# Shaping a nanobody against a DUF2958 domain-containing protein

Target, a DUF2958 domain-containing protein: MWNTPTPEQLATIPRLYETEHIPMKDKIVHFHFFIGGCDWFVVEFDGVDTFFGFAILHGDLRNAEWGYASLNELKSIKAKGYLEIDCDFYWKPRPAWQVELICKAQGWPFTTMNNSQKGENQWHTLPN

Starting nanobody, numbered sequentially: EVQLVESGGGVVQPGRSLRLSCAASGFTISSYSMHWVRQAPGKGLEWIGNINARGGTRYNPSLKSLVTISRDDSTNTLYLQMNSLRAEDTAIYYCARLKVKGGPFSGISVEFDSWGKGTLVTVSS

Predicted starting complex, target first:
């Protein structure tokens, strides 16, 4: 069995439309589902089956989009052991603007905390 | 244009090892689930295994100890390593791309939408 969210994890996600007043870039991505080179980033869930999120098929950033999907439909995709939905087990909830693939697809700037240190000027020390 | 070209087949003796290659063009193999499938003479297709976009592999349980799938993203090439070859491993070996169709929000399905022409492996003394 592939990784799936627990009922407790699913219960923490905002219900559909609960984040409608939050800008897209600031919506929290709670889960990352992936199947066959495709990605779904979940921001809202109705508690049963329907989620709202951002989808990228086969890395096609140009056609990536926000929308509503059925979790049960994604789980029904099986090719006799070839392909099953999986959930990114170590995903930490974060705003959409902190998700590199979403930023690339939406045209938003993306910087990691580690990269903020690379352009910093350094004081020279005098040799002894 | 999407193309898959297998190579590395030929006649080998039982007990030997063989590595097959599949050169892909027209797409990035790390964006798809890539598969090896074989067809022995007079038999149907037999799934060997896959490597998914994130690098995870799965194998047909009957072949698990005998095969290893890998890929080189810098050369866009898929590999099948086969060990301890037996006469029953004689087959045409295909690489194939699995595509998620429809969707992303409804009507989601899958298909093998691209296949190579195959490379023949004959295990014979």
């Amino acid at each position: 069995m592939w990784n799936t969210p627990t009922p407790e994890q699913l219960a923490t996600i905002p219900r559909l439309y609960e984040t409608e007043h939050i800008p897209m870039k600031d919506k929290i991505v709670h889960f990352h589902f992936f199947i066959g080179g495709c990605d779904w980033f979940v921001v809202e869930f109705d508690g049963v089956d329907t989620f709202f999120g951002f989808a990228i098929l086969h890395g096609d950033l140009r056609n990536a989009e926000w929308g509503y999907a059925s979790l049960n439909e994604l789980k029904s995709i099986k090719a006799k052991g070839y392909l099953e939905i999986d959930c990114d087990f170590y995903w930490k909830p974060r705003p959409a603007w902190q998700v590199e693939l979403i930023c690339k697809a939406q045209g938003w700037p993306f910087t990691t905390m580690n990269n903020s240190q690379k352009g910093e000027n350094q004081w020279h020390t005098l040799p002894n | 244009e999407v193309q898959l070209v297998e190579s590395g087949g030929g006649v080998v003796q039982p007990g030997r090892s063989l590595r097959l290659s599949c050169a892909a063009s027209g797409f990035t193999i790390s964006s798809y689930s890539m598969h090896w499938v074989r067809q022995a003479p007079g038999k149907g297709l037999e799934w060997i295994g896959n490597i998914n976009a994130r690098g995870g592999t799965r194998y047909n349980p009957s072949l698990k100890s005998l095969v290893t799938i890998s890929r080189d993203d810098s050369t866009n090439t898929l590999y099948l390593q086969m060990n301890s070859l037996r006469a029953e491993d004689t087959a045409i070996y295909y690489c194939a791309r699995l595509k998620v169709k429809g969707g992303p929000f409804s009507g989601i399905s899958v298909e093998f939408d691209s296949w190579g022409k195959g490379t023949l492996v004959t295990v014979s003394s």

All structures and binding effects were predicted from computer-generated interfaces rather than measured.

## CDR2 and the neighbouring loops

In simulations of the complex, the variant carrying R54Y and G103E was predicted to bind about as favorably as the starting design, which remained the reference. In CDR2, R54 had rested against target F34 and formed a salt bridge with target D88. Tyrosine gave up that charge pair but kept the F34 contact, hydrogen-bonded to target H32 and D39, and reached target L126, perhaps an even exchange. CDR3 position 103 only grazed target L57 with either residue.

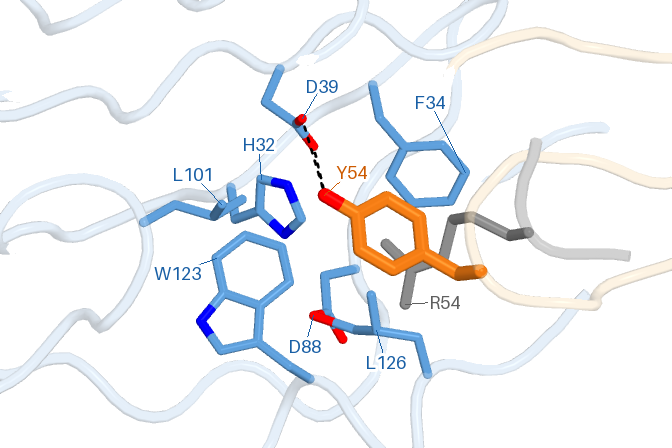
R54Y near target H32, F34, D39 and D88, with the old side chain gray, the new one orange and target residues blue. The close-ups each come from a single predicted structure, whose polar contacts are dashed; the description keeps to bonds found in a majority of the models.

With G102R, F105R and I108L in CDR3, the binder was predicted to bind worse. F105 had covered target A55 and the strand from E65 to A69, while I108 had met the target helix at E73, L74 and I77. No reliable arrangement of the complex emerged, so the new contacts were unknown, although burying a charge in place of phenylalanine may have been costly.

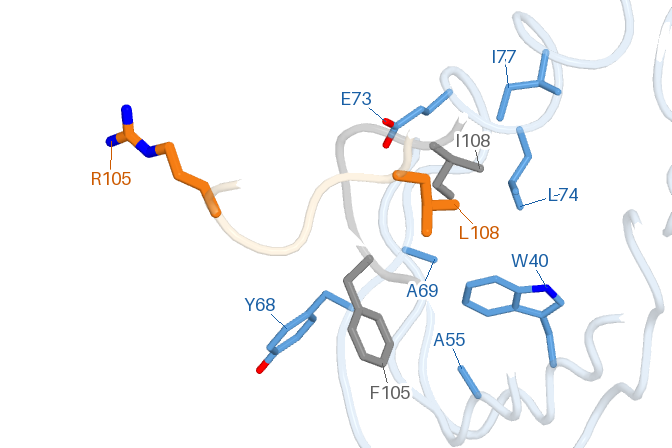
I108L and F105R near target W40, A55, Y68, E73 and I77.

The computed effect of H35V, R54E and P104L was to destabilize the complex. In CDR3, P104 had nestled against target W40, A55 and L57, with a backbone hydrogen bond to W40. The variant could not be placed with confidence, but losing proline might have loosened the loop, and glutamate at 54 might have repelled target D88.

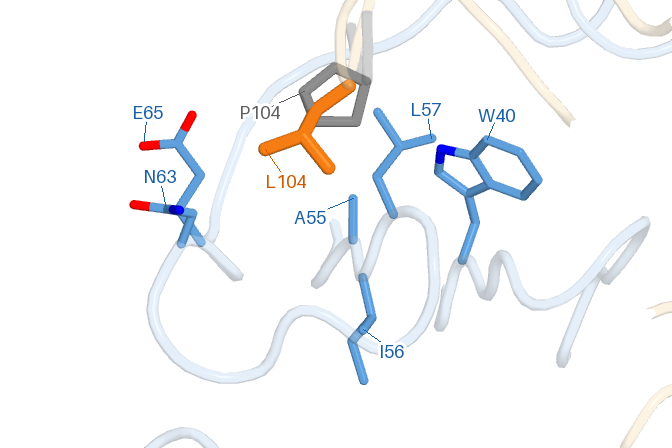
P104L near target W40, A55 and L57.

Set against the reference, the variant with A53I, R54Y and S106R showed inferior predicted binding. Binder A53 had lain against target G37, and S106 had brushed target E73. The new geometry was uncertain. Because R54Y had appeared earlier without a net loss, suspicion fell on the added bulk at 53 or 106.

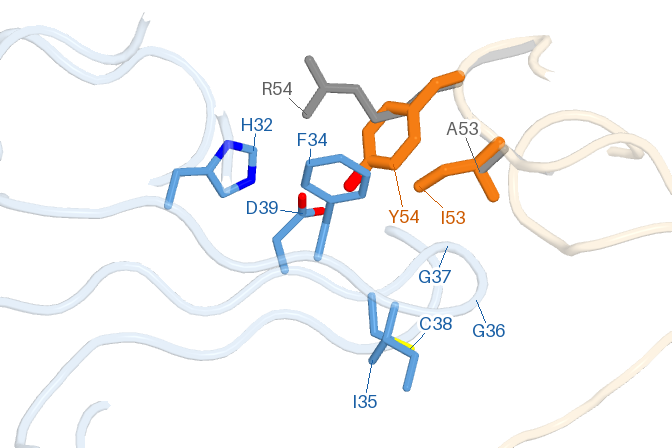
R54Y and A53I, overlaid on the earlier design's pose, near target H32, F34 and G37.

After R54F, I108Q and V110W, the reference was still expected to be the better binder. Phenylalanine could not supply the salt bridge to target D88. Binder I108 and V110 had both touched target I77, a nonpolar side chain that may have suited neither a polar amide nor a large indole, though no dependable structure was available to check this.

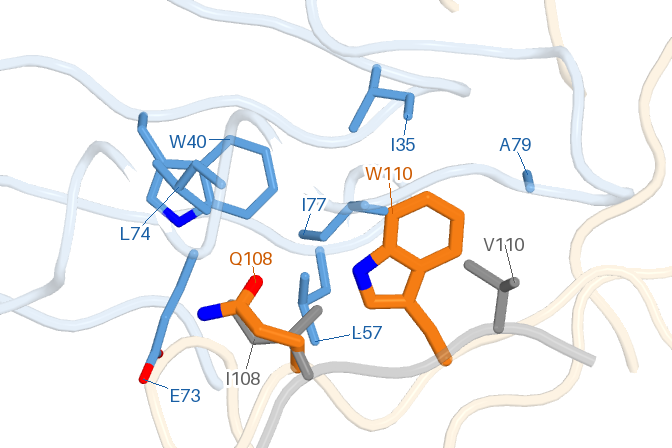
V110W and I108Q near target E73, L74 and I77.

In simulations, the variant combining Y32F, R58A and G102P was predicted to bind less favorably than the reference. Y32 in CDR1 had leaned on target H58, and R58 in CDR2 on target W2. The swaps removed a hydroxyl, trimmed a long charged side chain and constrained the CDR3 backbone, but the unresolved binding mode left the cause open.

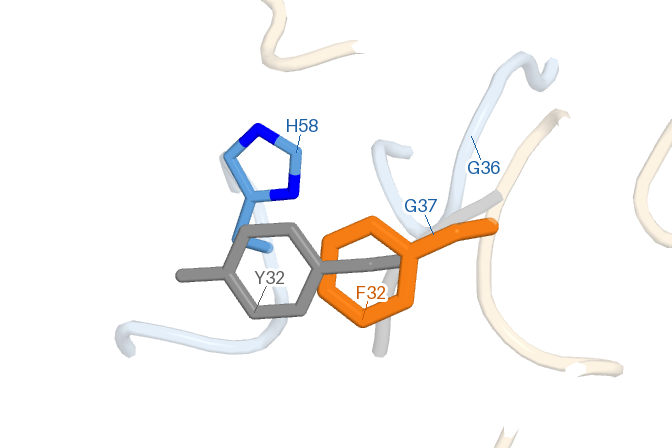
Y32F near target G36, G37 and H58.

With R54G, K99E and P104L, the binder was predicted to bind worse, so the starting design stayed the reference. Its placement was again unclear. Binder K99 had scarcely reached target H58, making the loss of the R54 salt bridge or the P104 ring the more direct explanation, although the charge reversal could also have mattered.

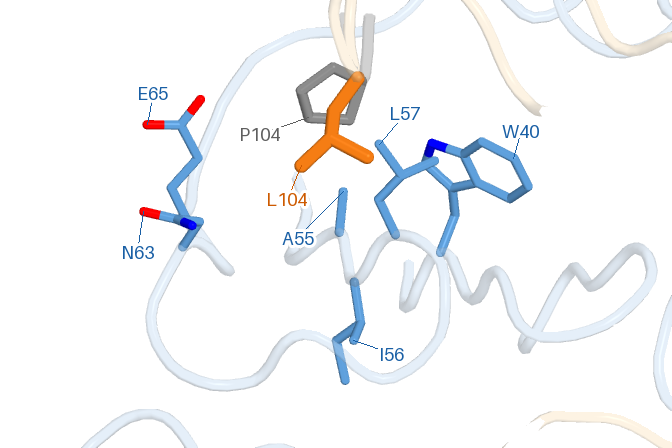
P104L beside target W40, A55, L57 and E65.

## CDR3 against the target's strands and helix

The computed effect of S31T, S106G and I108L was to stabilize the complex, and this variant became the reference. In CDR1, threonine kept the backbone hydrogen bond to target H58 and added a bond to that residue's main chain. Leucine at 108 retained the backbone bond to target E73 and the contact with I77, while exchanging target L74 for W40. Position 106 remained marginal. The added bond or leucine's different branching may have helped, but no swap was tested alone.

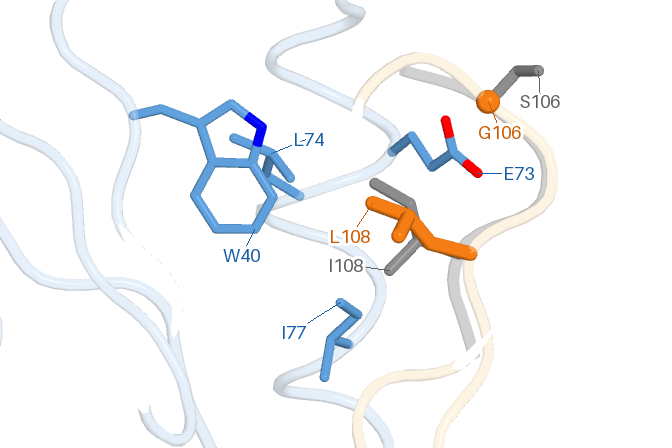
I108L and S106G near target W40, E73, L74 and I77.

Compared with that reference, the variant with V100L and F105L showed superior predicted binding, and both swaps were carried forward. L100 kept its contact with target C38 and its backbone bond to H58, though it no longer pressed against the histidine. L105 covered only target E65, W66 and G67, relinquishing A55, Y68 and A69. Meanwhile binder P104 gained target E65, and L108 shifted its packing from target E73 to L57. A smaller side chain at 105 may have let the loop settle more comfortably.

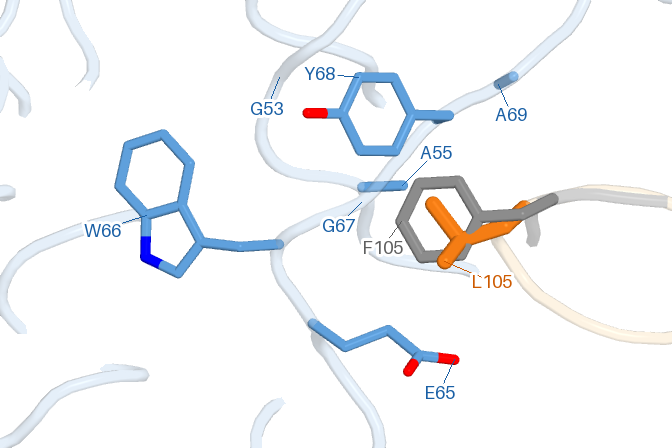
F105L near target A55 and the strand from E65 to A69.

After the reversions L105F, G106S and L108I, the reference was expected to remain the better binder. Phenylalanine recovered its broad footprint, yet binder P104 lost target E65, and position 108 lost target W40 and L57. This suggested that the fit of the whole loop mattered more than the reach of one residue.

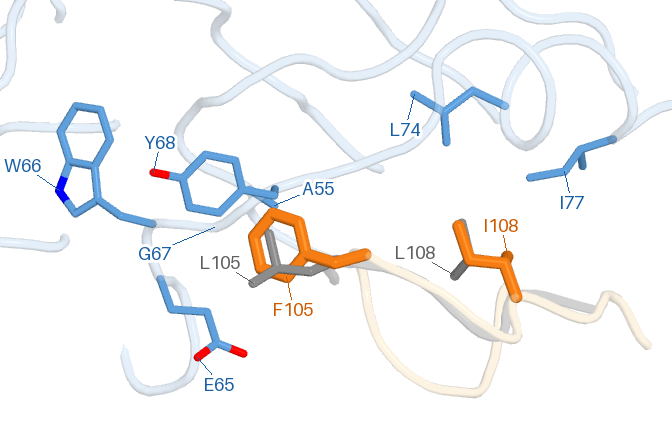
L105F and L108I near target A55, E65, Y68 and I77.

In simulations, the variant with L105F, G106S and V110I was computed to bind far less favorably than the reference. F105 again spread along the target strand, while position 110 left target L83 for I77, K78 and A79. Binder R54 even gained a hydrogen bond to target H32. These contacts did not explain so large a decline.

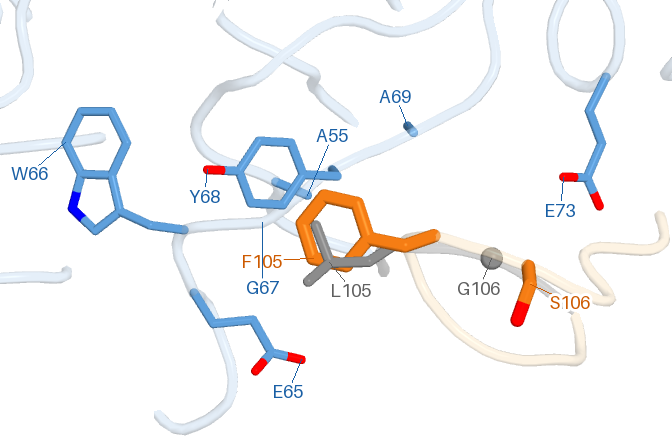
L105F and G106S near target A55, E65, Y68 and E73.

With Y32E, K99F and L105Y, the binder was predicted to bind far worse. The swaps removed the aromatic ring beside target H58, added bulk at 99 and returned a ring to 105. Any of these could have disturbed the fit, and no trustworthy model of the complex distinguished them.

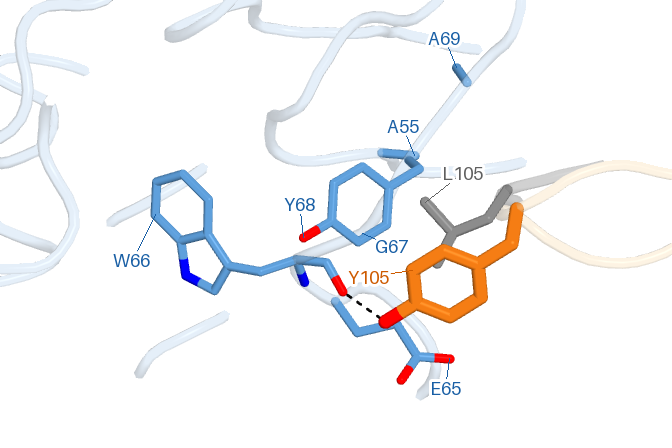
L105Y near target A55, E65, W66, G67 and Y68.

The computed effect of L100I, P104L and L105F was to destabilize the complex, leaving the reference unchanged. I100 added nonpolar contacts with target I35 and L83, and F105 regained target A55 and Y68. However, position 104 lost its backbone bond to target W40, and binder L108 lost target L57. Proline's ring may have held the backbone in the shape that this bond required.

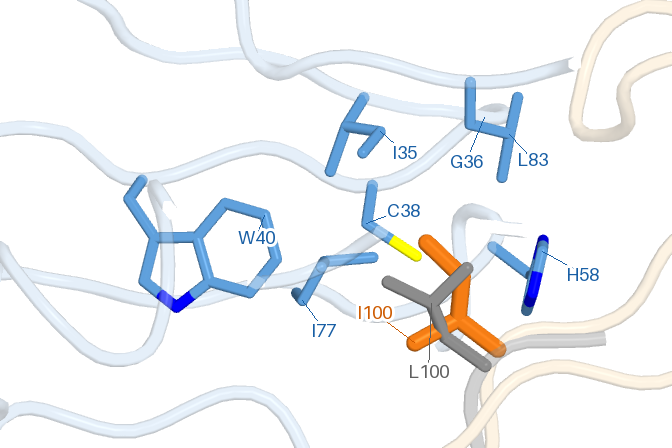
L100I near target I35, C38, H58 and L83.

## CDR1 and the surface around target H58

Set against the reference, the variant with T31N, R58K and K99A showed superior predicted binding and took its place. N31 preserved threonine's hydrogen bonds and packing with target H58, as a small polar amide can. Binder K58 lost arginine's hydrogen bond to the backbone of target G81 and only skimmed target Y82, while position 99 stayed peripheral. The contacts offered no clear reason for the gain.

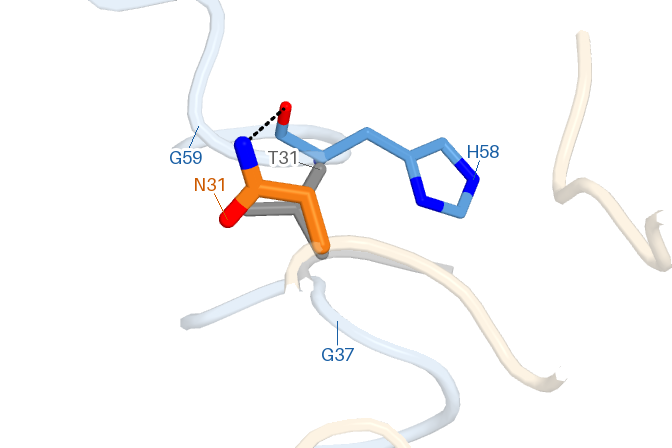
T31N near target G37, H58 and G59.

After Y32R, S33G and G102S, the reference was expected to be by far the better binder. Binder Y32 had rested on target H58, whereas S33 and G102 had made only glancing contact with the target. The variant's position was uncertain, but losing the ring or changing where the loops could flex might have been responsible.

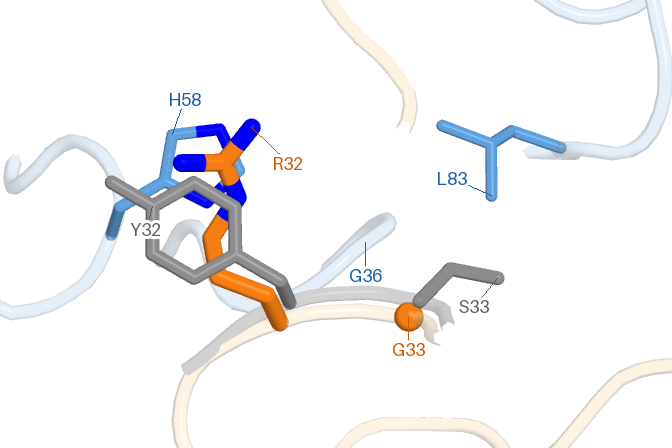
Y32R and S33G, overlaid on the earlier design's pose, near target G36, H58 and L83.

In simulations, the variant with N31K, G103T and P104L was predicted to bind far less favorably than the reference. It replaced the asparagine bonded to target H58 with a long cation, and the glycine and proline beside target L57 with bulkier residues. A distorted CDR3 turn was plausible, although the new contacts could not be established.

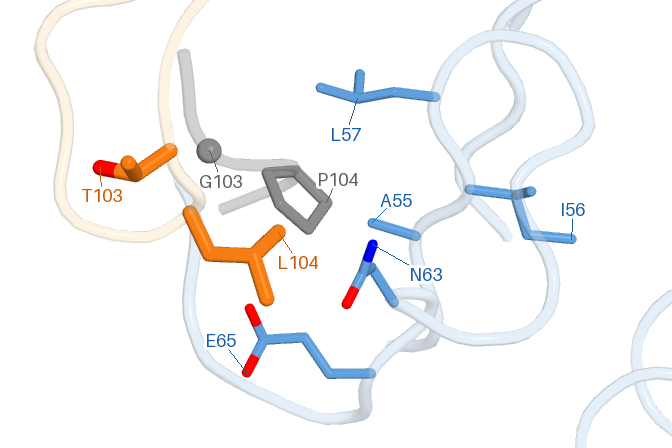
P104L and G103T, overlaid on the earlier design's pose, near target A55, L57 and E65.

## The interface as a whole

The best design differed from the start by S31N, R58K, K99A, V100L, F105L, S106G and I108L. It was predicted to bind far better than the starting nanobody, with moderate confidence in its modelled interface.

Final sequence: EVQLVESGGGVVQPGRSLRLSCAASGFTISNYSMHWVRQAPGKGLEWIGNINARGGTKYNPSLKSLVTISRDDSTNTLYLQMNSLRAEDTAIYYCARLALKGGPLGGLSVEFDSWGKGTLVTVSS

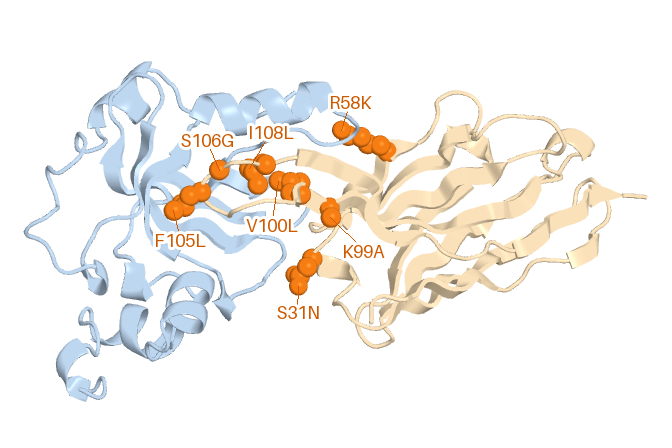
The final complex, with the target pale blue, the binder pale orange and side chains that differ from the start as orange spheres.

The predictions favored a CDR3 that combined medium-sized nonpolar side chains with backbone hydrogen bonds. Binder L100 lay against target I35, C38 and I77, L105 against target E65 and G67, and L108 against target L57 and I77. The loop's backbone bonded to target H58 through L100, to W40 through P104, and to E73 through G107 and L108.

Around this core, the favored design kept a small polar residue at 31 and tyrosine at 32 against target H58. Arginine at 54 paired with target D88, although tyrosine appeared tolerable there in one combination. Binder H35, W47, L98, V110 and F112 provided a largely aromatic and aliphatic surface for target Y82 and L83.

The predictions disfavored every variant that replaced binder P104, Y32, G102 or V110, put arginine at 105, or restored an aromatic ring there. Because those swaps always came with others, each was a reason for caution rather than a proven cause.